Target, a MYB DNA-binding domain-containing protein from Onygenales: MPDPAPRPRGPKLKFTPEEDSLLVELKENKNLTWKQIADFFPGRTSGTLQVRYCTKLKAKATVWTDEAVQRLRNAIQDYENDRWRVIATKVGSGFSPAACREKAAEL

Starting binder, a nanobody numbered sequentially along its chain: QLQLVESGGGLVQAGGSMRLSCAASGFTNITYMGWHRQAPGKQRELVAKIYYGVIKYDDSVKGRFTISRDNTKNTVYLQMNSLKVEDTAVYYCAAIAVSGIVMSVYWGQGTQVTVSS

Predicted structure:
């Protein structure tokens, strides 16, 4: 059996990426109260977790410059250009992207 | 498929004992297993946990409840002794694990523990 995972750092130490990820998940996707969230973070208080989330992890208001909008457009197009190729690979040999797209429309 | 299944709940007289089990399947590298409870009209609250090998109890159950884990079965247990009416609640097993790239908390369906006077 593998050794236990390394112990997270105690209170007043720098938050780890794992702690940050869990904090965002519990706050945003599980809708737990700060008191409930603290149950999953030994050595962290609900106040400390709230401060960390609100100041460092909560998504800020988005600034859409013209350049950022163009990067978004390019990413969307790249995804759509590859979507059916990726799907066909998962279906297996003998199934073209076009065939997969046509069959998917009947589902 | 990630699944937590609790068992062992039921009706018990005050002062009695009961043992809960929670079997985890489909999980790897579990860093947290614990028991939480929700009494009628209250929010779900921590009872006992094992987090990175460190055990902690809520003060209300310290000395009466014991959490343990059998790593060979991926199962966590809660031995509840000297039960009181205020221990009546639905008891939920919780685990922290990674599914793909997402670390999250997974809950069981809960098991009712009723302590009668």
């Amino acid at each position: 059996m593998p050794d236990p995972a390394p112990r997270p750092r105690g209170p007043k130490l720098k938050f780890t990426p794992e702690e940050d990820s869990l904090l965002v998940e519990l706050k945003e996707n599980k809708n737990l109260t700060w008191k409930q969230i603290a149950d999953f973070f030994p050595g962290r208080t609900s106040g400390t977790l709230q401060v960390r989330y609100c100041t460092k992890l909560k998504a800020k208001a988005t600034v859409w410059t013209d350049e950022a909008v163009q990067r978004l457009r390019n990413a969307i197009q790249d995804y759509e250009n590859d979507r059916w190729r990726v799907i066909a690979t998962k279906v297996g040999s003998g199934f073209s992207p076009a065939a997969c797209r046509e069959k998917a429309a009947e589902l | 498929q990630l699944q937590l299944v609790e068992s062992g709940g039921g009706l018990v007289q005050a002062g009695g004992s009961m043992r809960l089990s929670c079997a985890a399947s489909g999980f790897t590298n579990i860093t947290y297993m614990g028991w939480h409870r929700q009494a009628p009209g209250k929010q779900r609250e921590l009872v006992a946990k094992i987090y990175y090998g460190v055990i902690k109890y809520d003060d209300s159950v310290k000395g009466r409840f014991t959490i343990s884990r059998d790593n060979t079965k991926n199962t966590v247990y809660l031995q509840m002794n000297s039960l009181k009416v205020e221990d009546t609640a639905v008891y939920y097993c919780a685990a922290i694990a990674v599914s793909g790239i997402v670390m999250s908390v997974y809950w069981g369906q809960g098991t009712q523990v009723t302590v009668s006077s």

The site is a largely helical surface where the target's hydrophobic Leu22, Leu26 and Phe40 lie alongside the acidic Glu18, Glu25 and Asp39. At the start, the binder surrounds target Phe40 with Tyr32 from its CDR1 loop, Ala94, Ile96 and Val105 from CDR3, and His36 and Trp107 from the framework. CDR2 reaches the target's Asp39, Pro42, Arg7 and Pro8.

All structures and outcomes here are computed predictions, not laboratory measurements. Each step mutates the best design so far, called the parent, and is judged against it.

## Step 1: S104Y

Does binding get worse or better with S104Y?

Result: Worse, the prediction says. In the binder's CDR3, Ser104 rests against target Glu25 and hydrogen-bonds to it. With tyrosine, the binder cannot be placed reliably. Tyrosine keeps a hydroxyl but carries it beyond a large ring, probably too far out to serve the same partner.

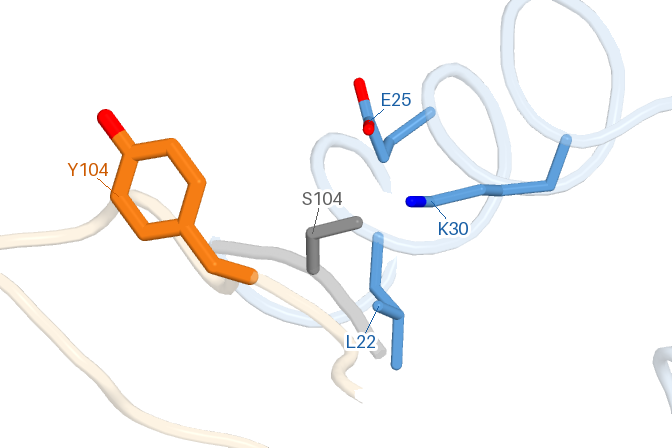
S104Y laid onto the parent's pose, with the old side chain gray, the new one orange and target Leu22, Glu25 and Lys30 blue. The close-ups each come from a single predicted structure, whose polar contacts are dashed; some don't hold up in repeat predictions, and the text doesn't count them.

## Step 2: S104N

Is there any binding penalty from S104N?

Result: Yes, a penalty is predicted. Asparagine is much smaller than tyrosine and could in principle replace serine's hydrogen bond to target Glu25, yet the binder's placement is again uncertain. Polarity alone seems insufficient, and the position may need a shorter reach.

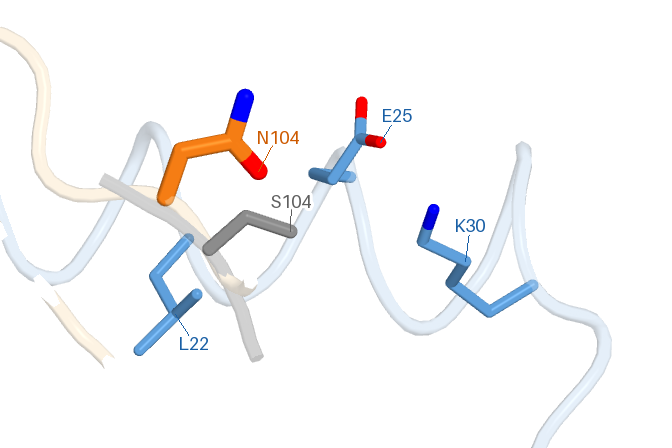
S104N beside target Leu22, Glu25 and Lys30.

## Step 3: Y51L and I96Y

Where does a variant with Y51L and I96Y stand relative to the parent?

Result: Behind it in predicted binding. In the parent, Tyr51 of CDR2 lies against target Pro42, and Ile96 of CDR3 against target Phe40. The variant has no dependable pose. Removing a ring from the proline or crowding the phenylalanine could each hurt, and this step cannot separate them.

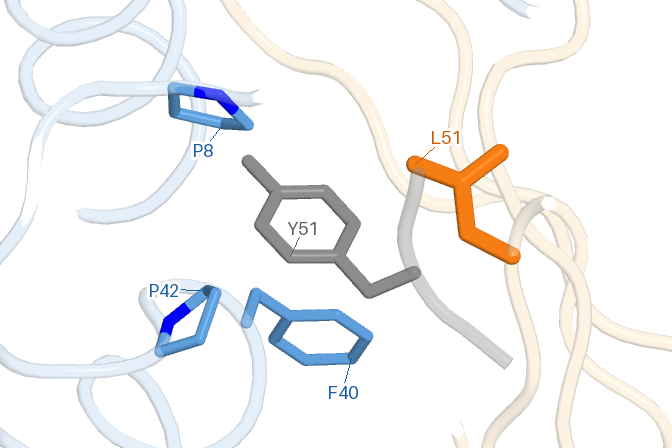
Y51L laid onto the parent's pose, with target Pro8, Phe40 and Pro42.

## Step 4: I96W and V102Y

Compared with the parent, do I96W and V102Y improve binding?

Result: No, predicted binding declines. Binder Ile96 touches target Phe40, while binder Val102 only grazes target Glu25. No clear arrangement emerges for the variant. Tryptophan may be too bulky for the cluster around the phenylalanine, though it is not tested alone.

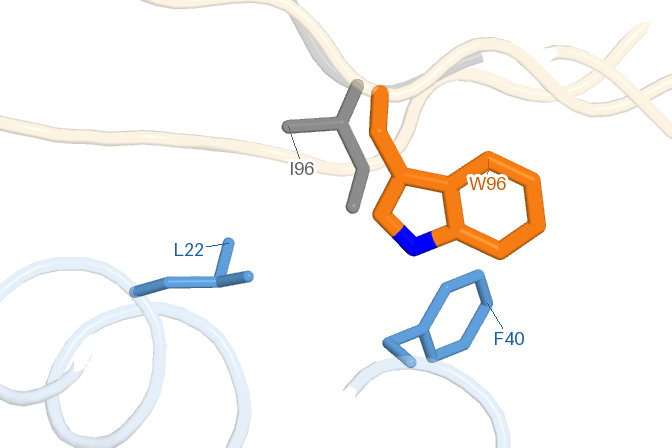
I96W laid onto the parent's pose, with target Leu22 and Phe40.

## Step 5: V54I

Is this binder improved by V54I?

Result: It appears not; predicted binding hardly changes, and the parent stays. Val54 in CDR2 leans on target Arg7, and isoleucine adds a carbon with much the same chemistry. The variant's pose is uncertain, so contacts cannot explain the tie.

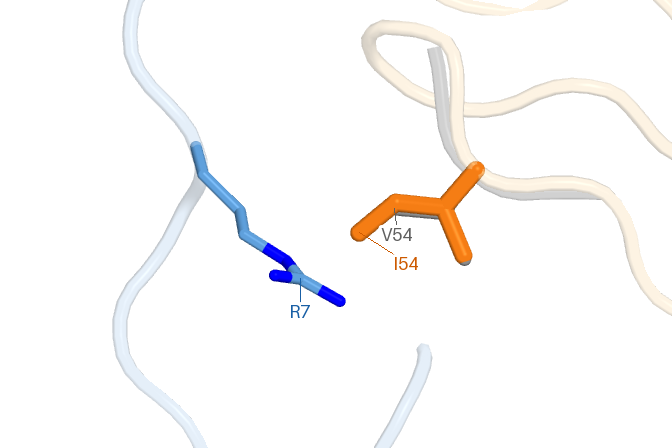
V54I laid onto the parent's pose, with target Arg7.

## Step 6: Y52L

Can you make Y52L without losing binding?

Result: Yes, binding is expected to hold steady. Tyr52 in CDR2 lies against target Arg7 and Pro8, whereas leucine finds no lasting partner. Those contacts therefore seem to contribute little. With nothing gained, the parent keeps its tyrosine.

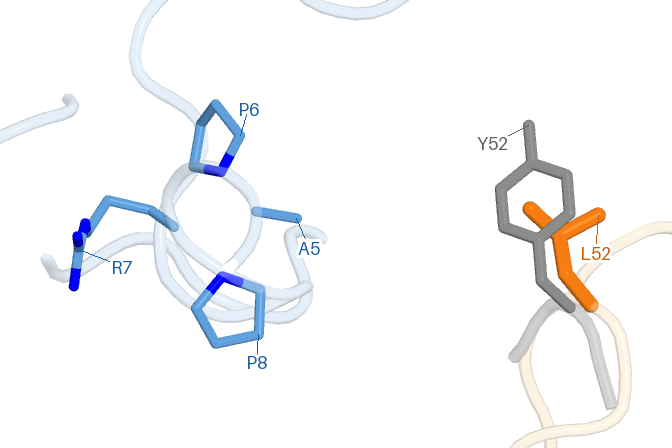
Y52L beside target Ala5, Pro6, Arg7 and Pro8.

## Step 7: V105I

Does binding get worse or better with V105I?

Result: Worse, as modelled. Val105 in CDR3 touches target Leu26 and Phe40, and with isoleucine the binder has no trustworthy placement. Both side chains are hydrophobic, so shape is the likelier problem. Isoleucine adds bulk while keeping valine's restrictive branch next to the backbone.

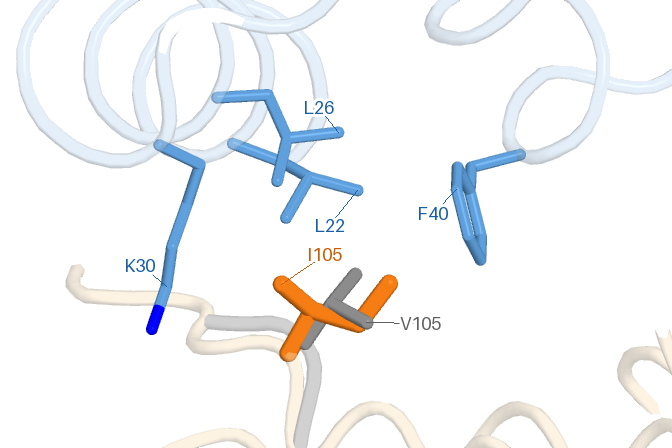
V105I laid onto the parent's pose, with target Leu22, Leu26, Lys30 and Phe40.

## Step 8: Y51R

Any binding penalty from Y51R?

Result: Yes, a computed penalty. Binder Tyr51 offers target Pro42 an aromatic ring, a common partner for proline. Arginine substitutes a long, charged chain, and the pose becomes unclear. Its length or charge may suit this spot poorly.

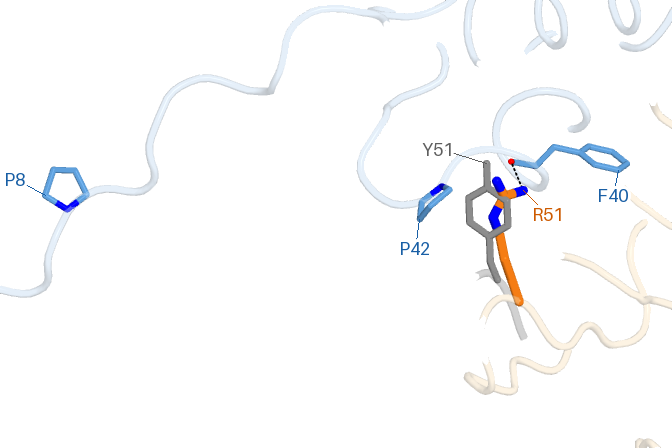
Y51R beside target Pro8, Phe40 and Pro42.

## Step 9: V105L

Where does V105L stand relative to the parent?

Result: Far ahead in predicted binding, and it becomes the new parent. Like valine, binder Leu105 touches target Leu26 and Phe40. It also packs against target Lys30, and its backbone hydrogen-bonds to target Glu25 and Lys30.

The pose shifts as well. Binder Ile101 now meets target Pro17 and Glu18, the backbone of binder Met103 bonds to target Ser21, and binder Tyr52 leaves target Arg7. Leucine has the same atoms as isoleucine but branches farther from the backbone, which plausibly lets CDR3 settle along the helix.

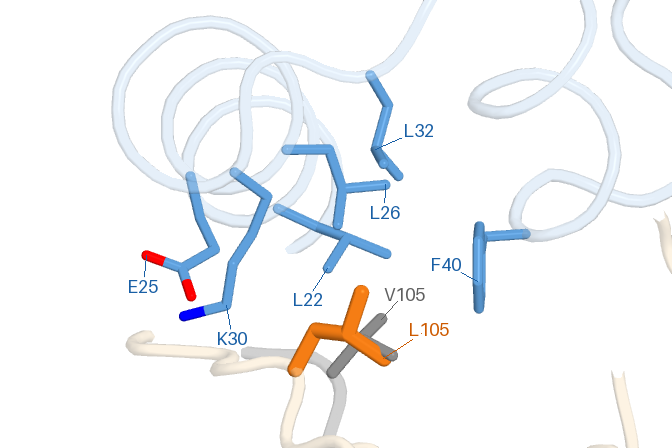
V105L among target Leu22, Glu25, Leu26, Lys30, Leu32 and Phe40.

## Step 10: Y51M and L105Y

Compared with this parent, do Y51M and L105Y improve binding?

Result: No, predicted binding declines sharply. In this parent, Tyr51 touches target Pro42 and hydrogen-bonds to the backbone of target Phe40, while Leu105 fits among target Leu26, Lys30 and Phe40. The variant cannot be placed with confidence. Tyrosine may overfill the leucine's space, but the methionine could share the blame.

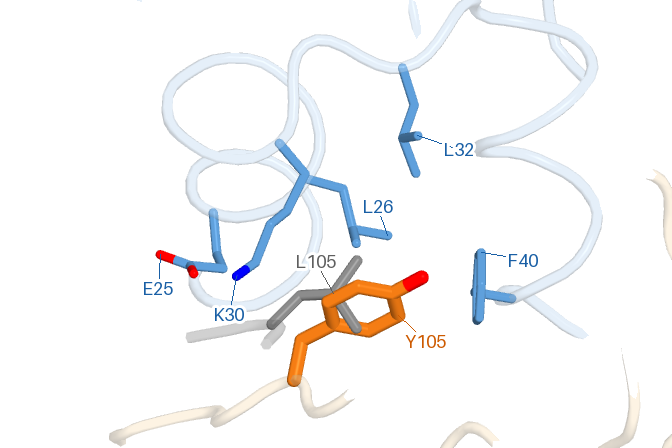
L105Y among target Glu25, Leu26, Lys30, Leu32 and Phe40.

## Step 11: V102Y

Is the binder improved by V102Y alone?

Result: It appears not; computed binding is about the same, so valine stays. Either side chain at this CDR3 position merely brushes target Ser21, which may be why a large ring is tolerated. That casts suspicion on I96W in step 4, although the parent has changed since then.

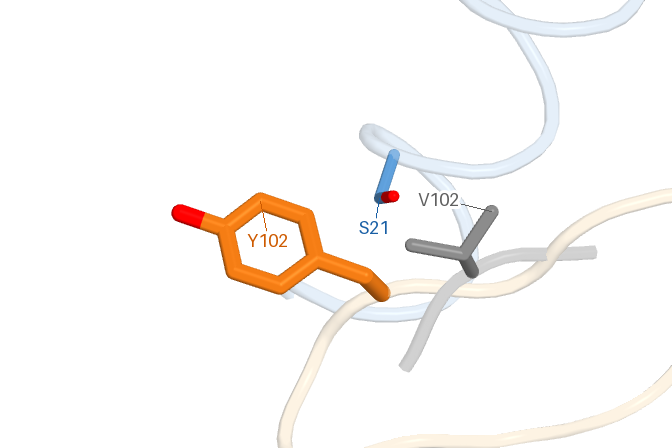
V102Y beside target Ser21.

## Step 12: I96V and S104T

Can you make I96V and S104T together without losing binding?

Result: Yes, binding is predicted to improve, and both mutations carry forward. Binder Val96 keeps isoleucine's contacts with target Leu22 and Phe40 in a smaller volume. Binder Ser104 only skims target Glu25 in this parent, whereas Thr104 packs against it. The backbone of binder Ile101 also gains a hydrogen bond to target Ser21. These small adjustments may seat CDR3 more closely, but neither can take the credit alone.

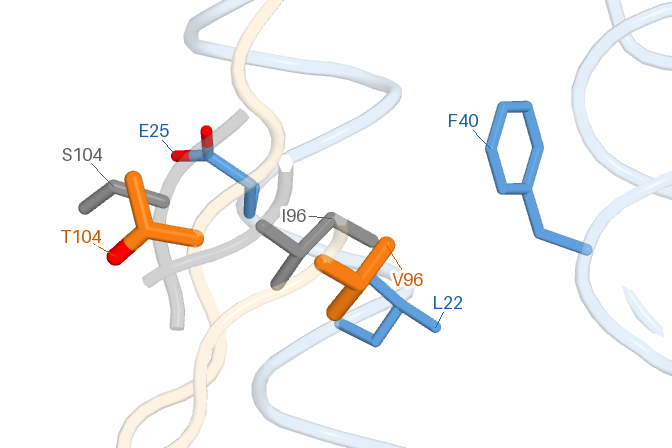
I96V and S104T beside target Leu22, Glu25 and Phe40.

## Step 13: L105D

Does binding get worse or better with L105D?

Result: Far worse, by prediction. Binder Leu105 nestles against target Leu26, Lys30 and Phe40, and aspartate leaves no reliable pose. Pairing with the lysine might look attractive, but it probably cannot repay the lost hydrophobic packing and the cost of burying a negative charge near target Glu25.

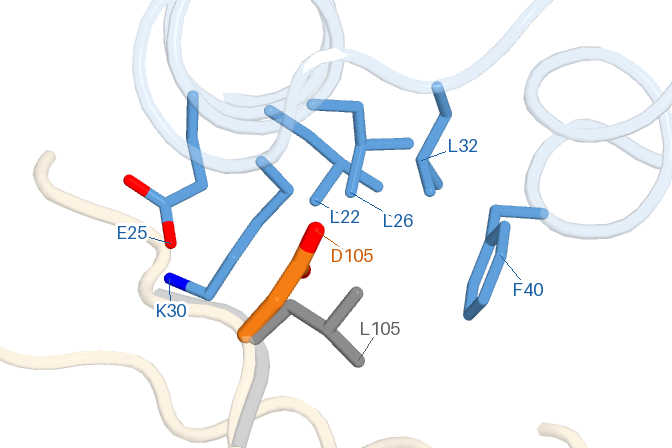
L105D laid onto the parent's pose, with target Glu25, Leu26, Lys30 and Phe40.

## Step 14: Y51Q

Is there a binding penalty from Y51Q?

Result: None; it is a predicted bonus, and the variant becomes the parent. Just before this mutation, binder Tyr51 touches target Pro42 but lacks the hydrogen bond described in step 10. Gln51 keeps the proline contact and bonds to the backbone of target Phe40. Its flexible, neutral amide may fit this spot better than a rigid ring or the longer, charged arginine.

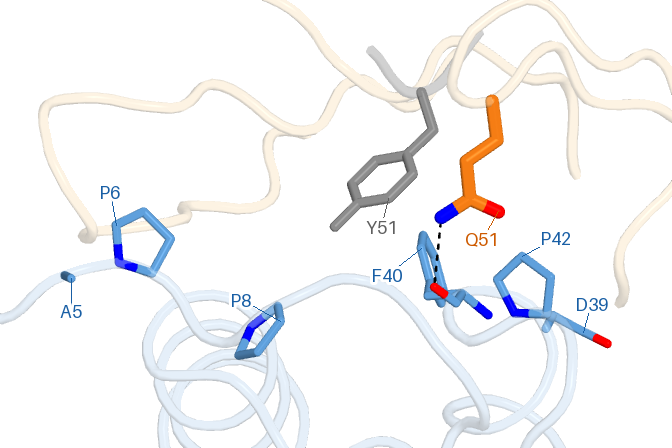
Y51Q beside target Pro8, Asp39, Phe40 and Pro42.

## Step 15: M103D

Where does M103D stand relative to the parent?

Result: Far behind in modelled binding. Met103 in CDR3 lies across target Glu18 and Leu22, with its backbone bonded to target Ser21. The aspartate variant finds no convincing placement. A short, acidic side chain likely gives up the leucine contact and repels the glutamate.

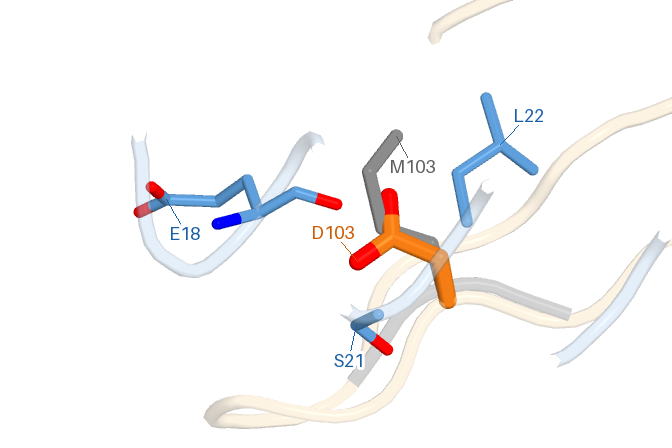
M103D laid onto the parent's pose, with target Glu18, Ser21 and Leu22.

## Step 16: Y32M and Q51D

Compared with the parent, do Y32M and Q51D improve binding?

Result: No, computed binding falls steeply. Binder Tyr32 packs against target Phe40, while binder Gln51 bonds to that residue's backbone and touches target Pro42. The variant's pose is unresolved. Methionine removes a ring, and aspartate replaces a hydrogen-bond donor with a negative charge near target Asp39. Either or both could be responsible.

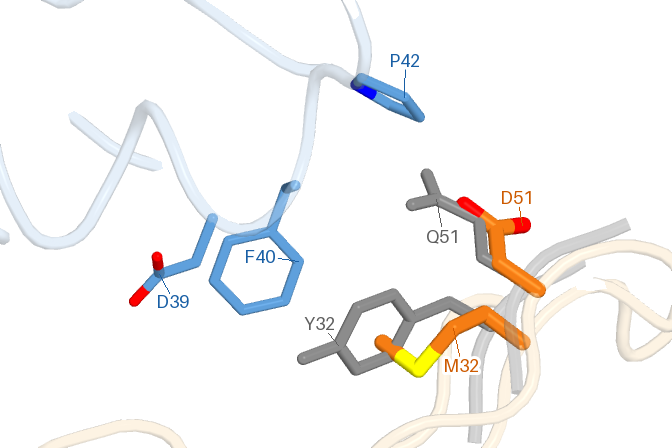
Q51D and Y32M laid onto the parent's pose, with target Asp39, Phe40 and Pro42.

## Step 17: Y32F

Is the binder improved by Y32F?

Result: It appears not; predicted binding is level, and tyrosine stays. Phe32 in CDR1 still meets target Phe40, although binder His36 loses its contact with that residue. The tyrosine's hydroxyl seems dispensable.

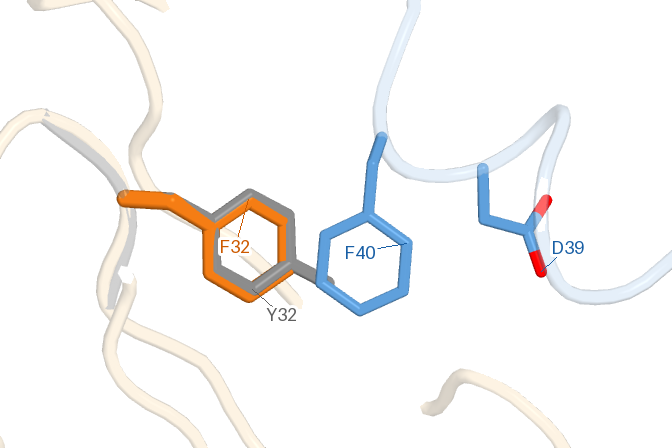
Y32F with the parent laid onto the new pose, beside target Asp39 and Phe40.

## Step 18: Y32H

Can you make Y32H without losing binding?

Result: No, binding is expected to drop. Binder His32 touches target Phe40 as tyrosine does, but the pose shifts. The contact alone does not explain the loss. A smaller, more polar ring may be a poorer partner than tyrosine or phenylalanine.

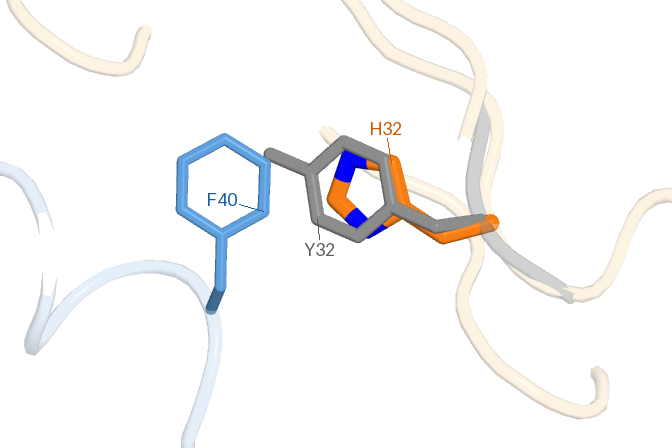
Y32H with the parent laid onto the new pose, beside target Phe40.

## Step 19: I101K

Does binding get worse or better with I101K?

Result: Neither, according to the prediction, so the parent stays. Lys101 in CDR3 loses isoleucine's packing against target Pro17 and Glu18 but keeps the bond from its own backbone to target Ser21. The backbone may matter more here than the side chain.

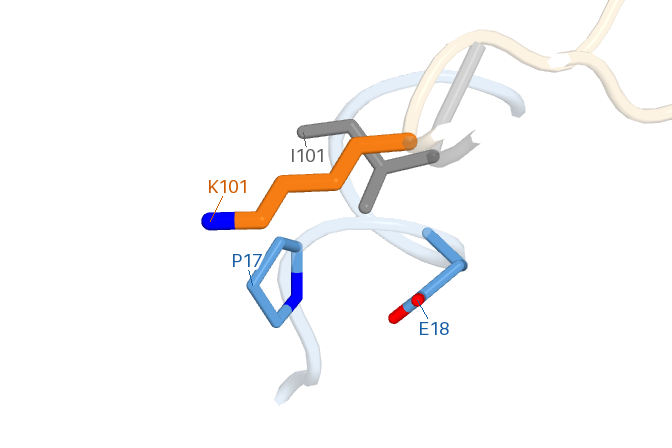
I101K beside target Pro17 and Glu18.

## What the predictions favor

The best design overall carries Y51Q, I96V, S104T and V105L: QLQLVESGGGLVQAGGSMRLSCAASGFTNITYMGWHRQAPGKQRELVAKIQYGVIKYDDSVKGRFTISRDNTKNTVYLQMNSLKVEDTAVYYCAAVAVSGIVMTLYWGQGTQVTVSS

It is predicted to bind far better than the start, and its interface is modelled with confidence.

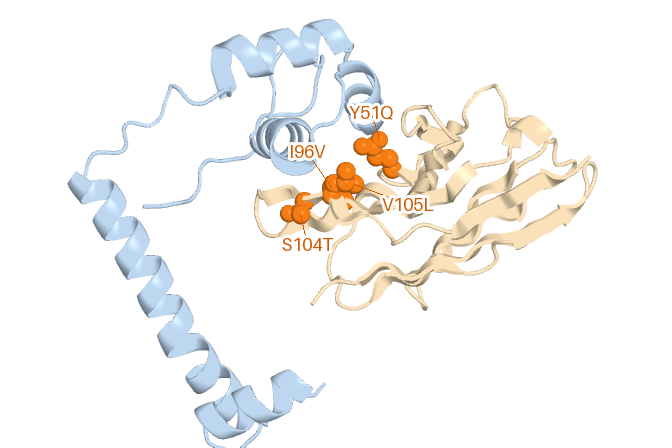
The whole final complex, with the target pale blue, the binder pale orange and the side chains that differ from the start shown as orange spheres.

The predictions favor a binder that covers the target's Leu22, Leu26 and Phe40 with hydrophobic side chains while its CDR3 backbone hydrogen-bonds to target Ser21, Glu25 and Lys30. On the binder, the clearest preference is for leucine at 105, where even isoleucine is no substitute. Methionine suits 103, and the compact Val96 and Thr104 are favored as a pair.

Outside CDR3, they favor tyrosine or phenylalanine at binder position 32, and a neutral glutamine at 51 that can reach the target's backbone. The binder's His36, Arg44, Leu46, Lys49 and Trp107 complete the interface, though no step tests them. Positions 52, 54, 101 and 102 each tolerate the one substitution tried alone there.

The predictions argue against aspartate at binder positions 103 and 105, tyrosine or asparagine at 104, arginine at 51 and histidine at 32. Large aromatic rings at 96 and 105 also look unfavorable, though that evidence comes only from paired mutations.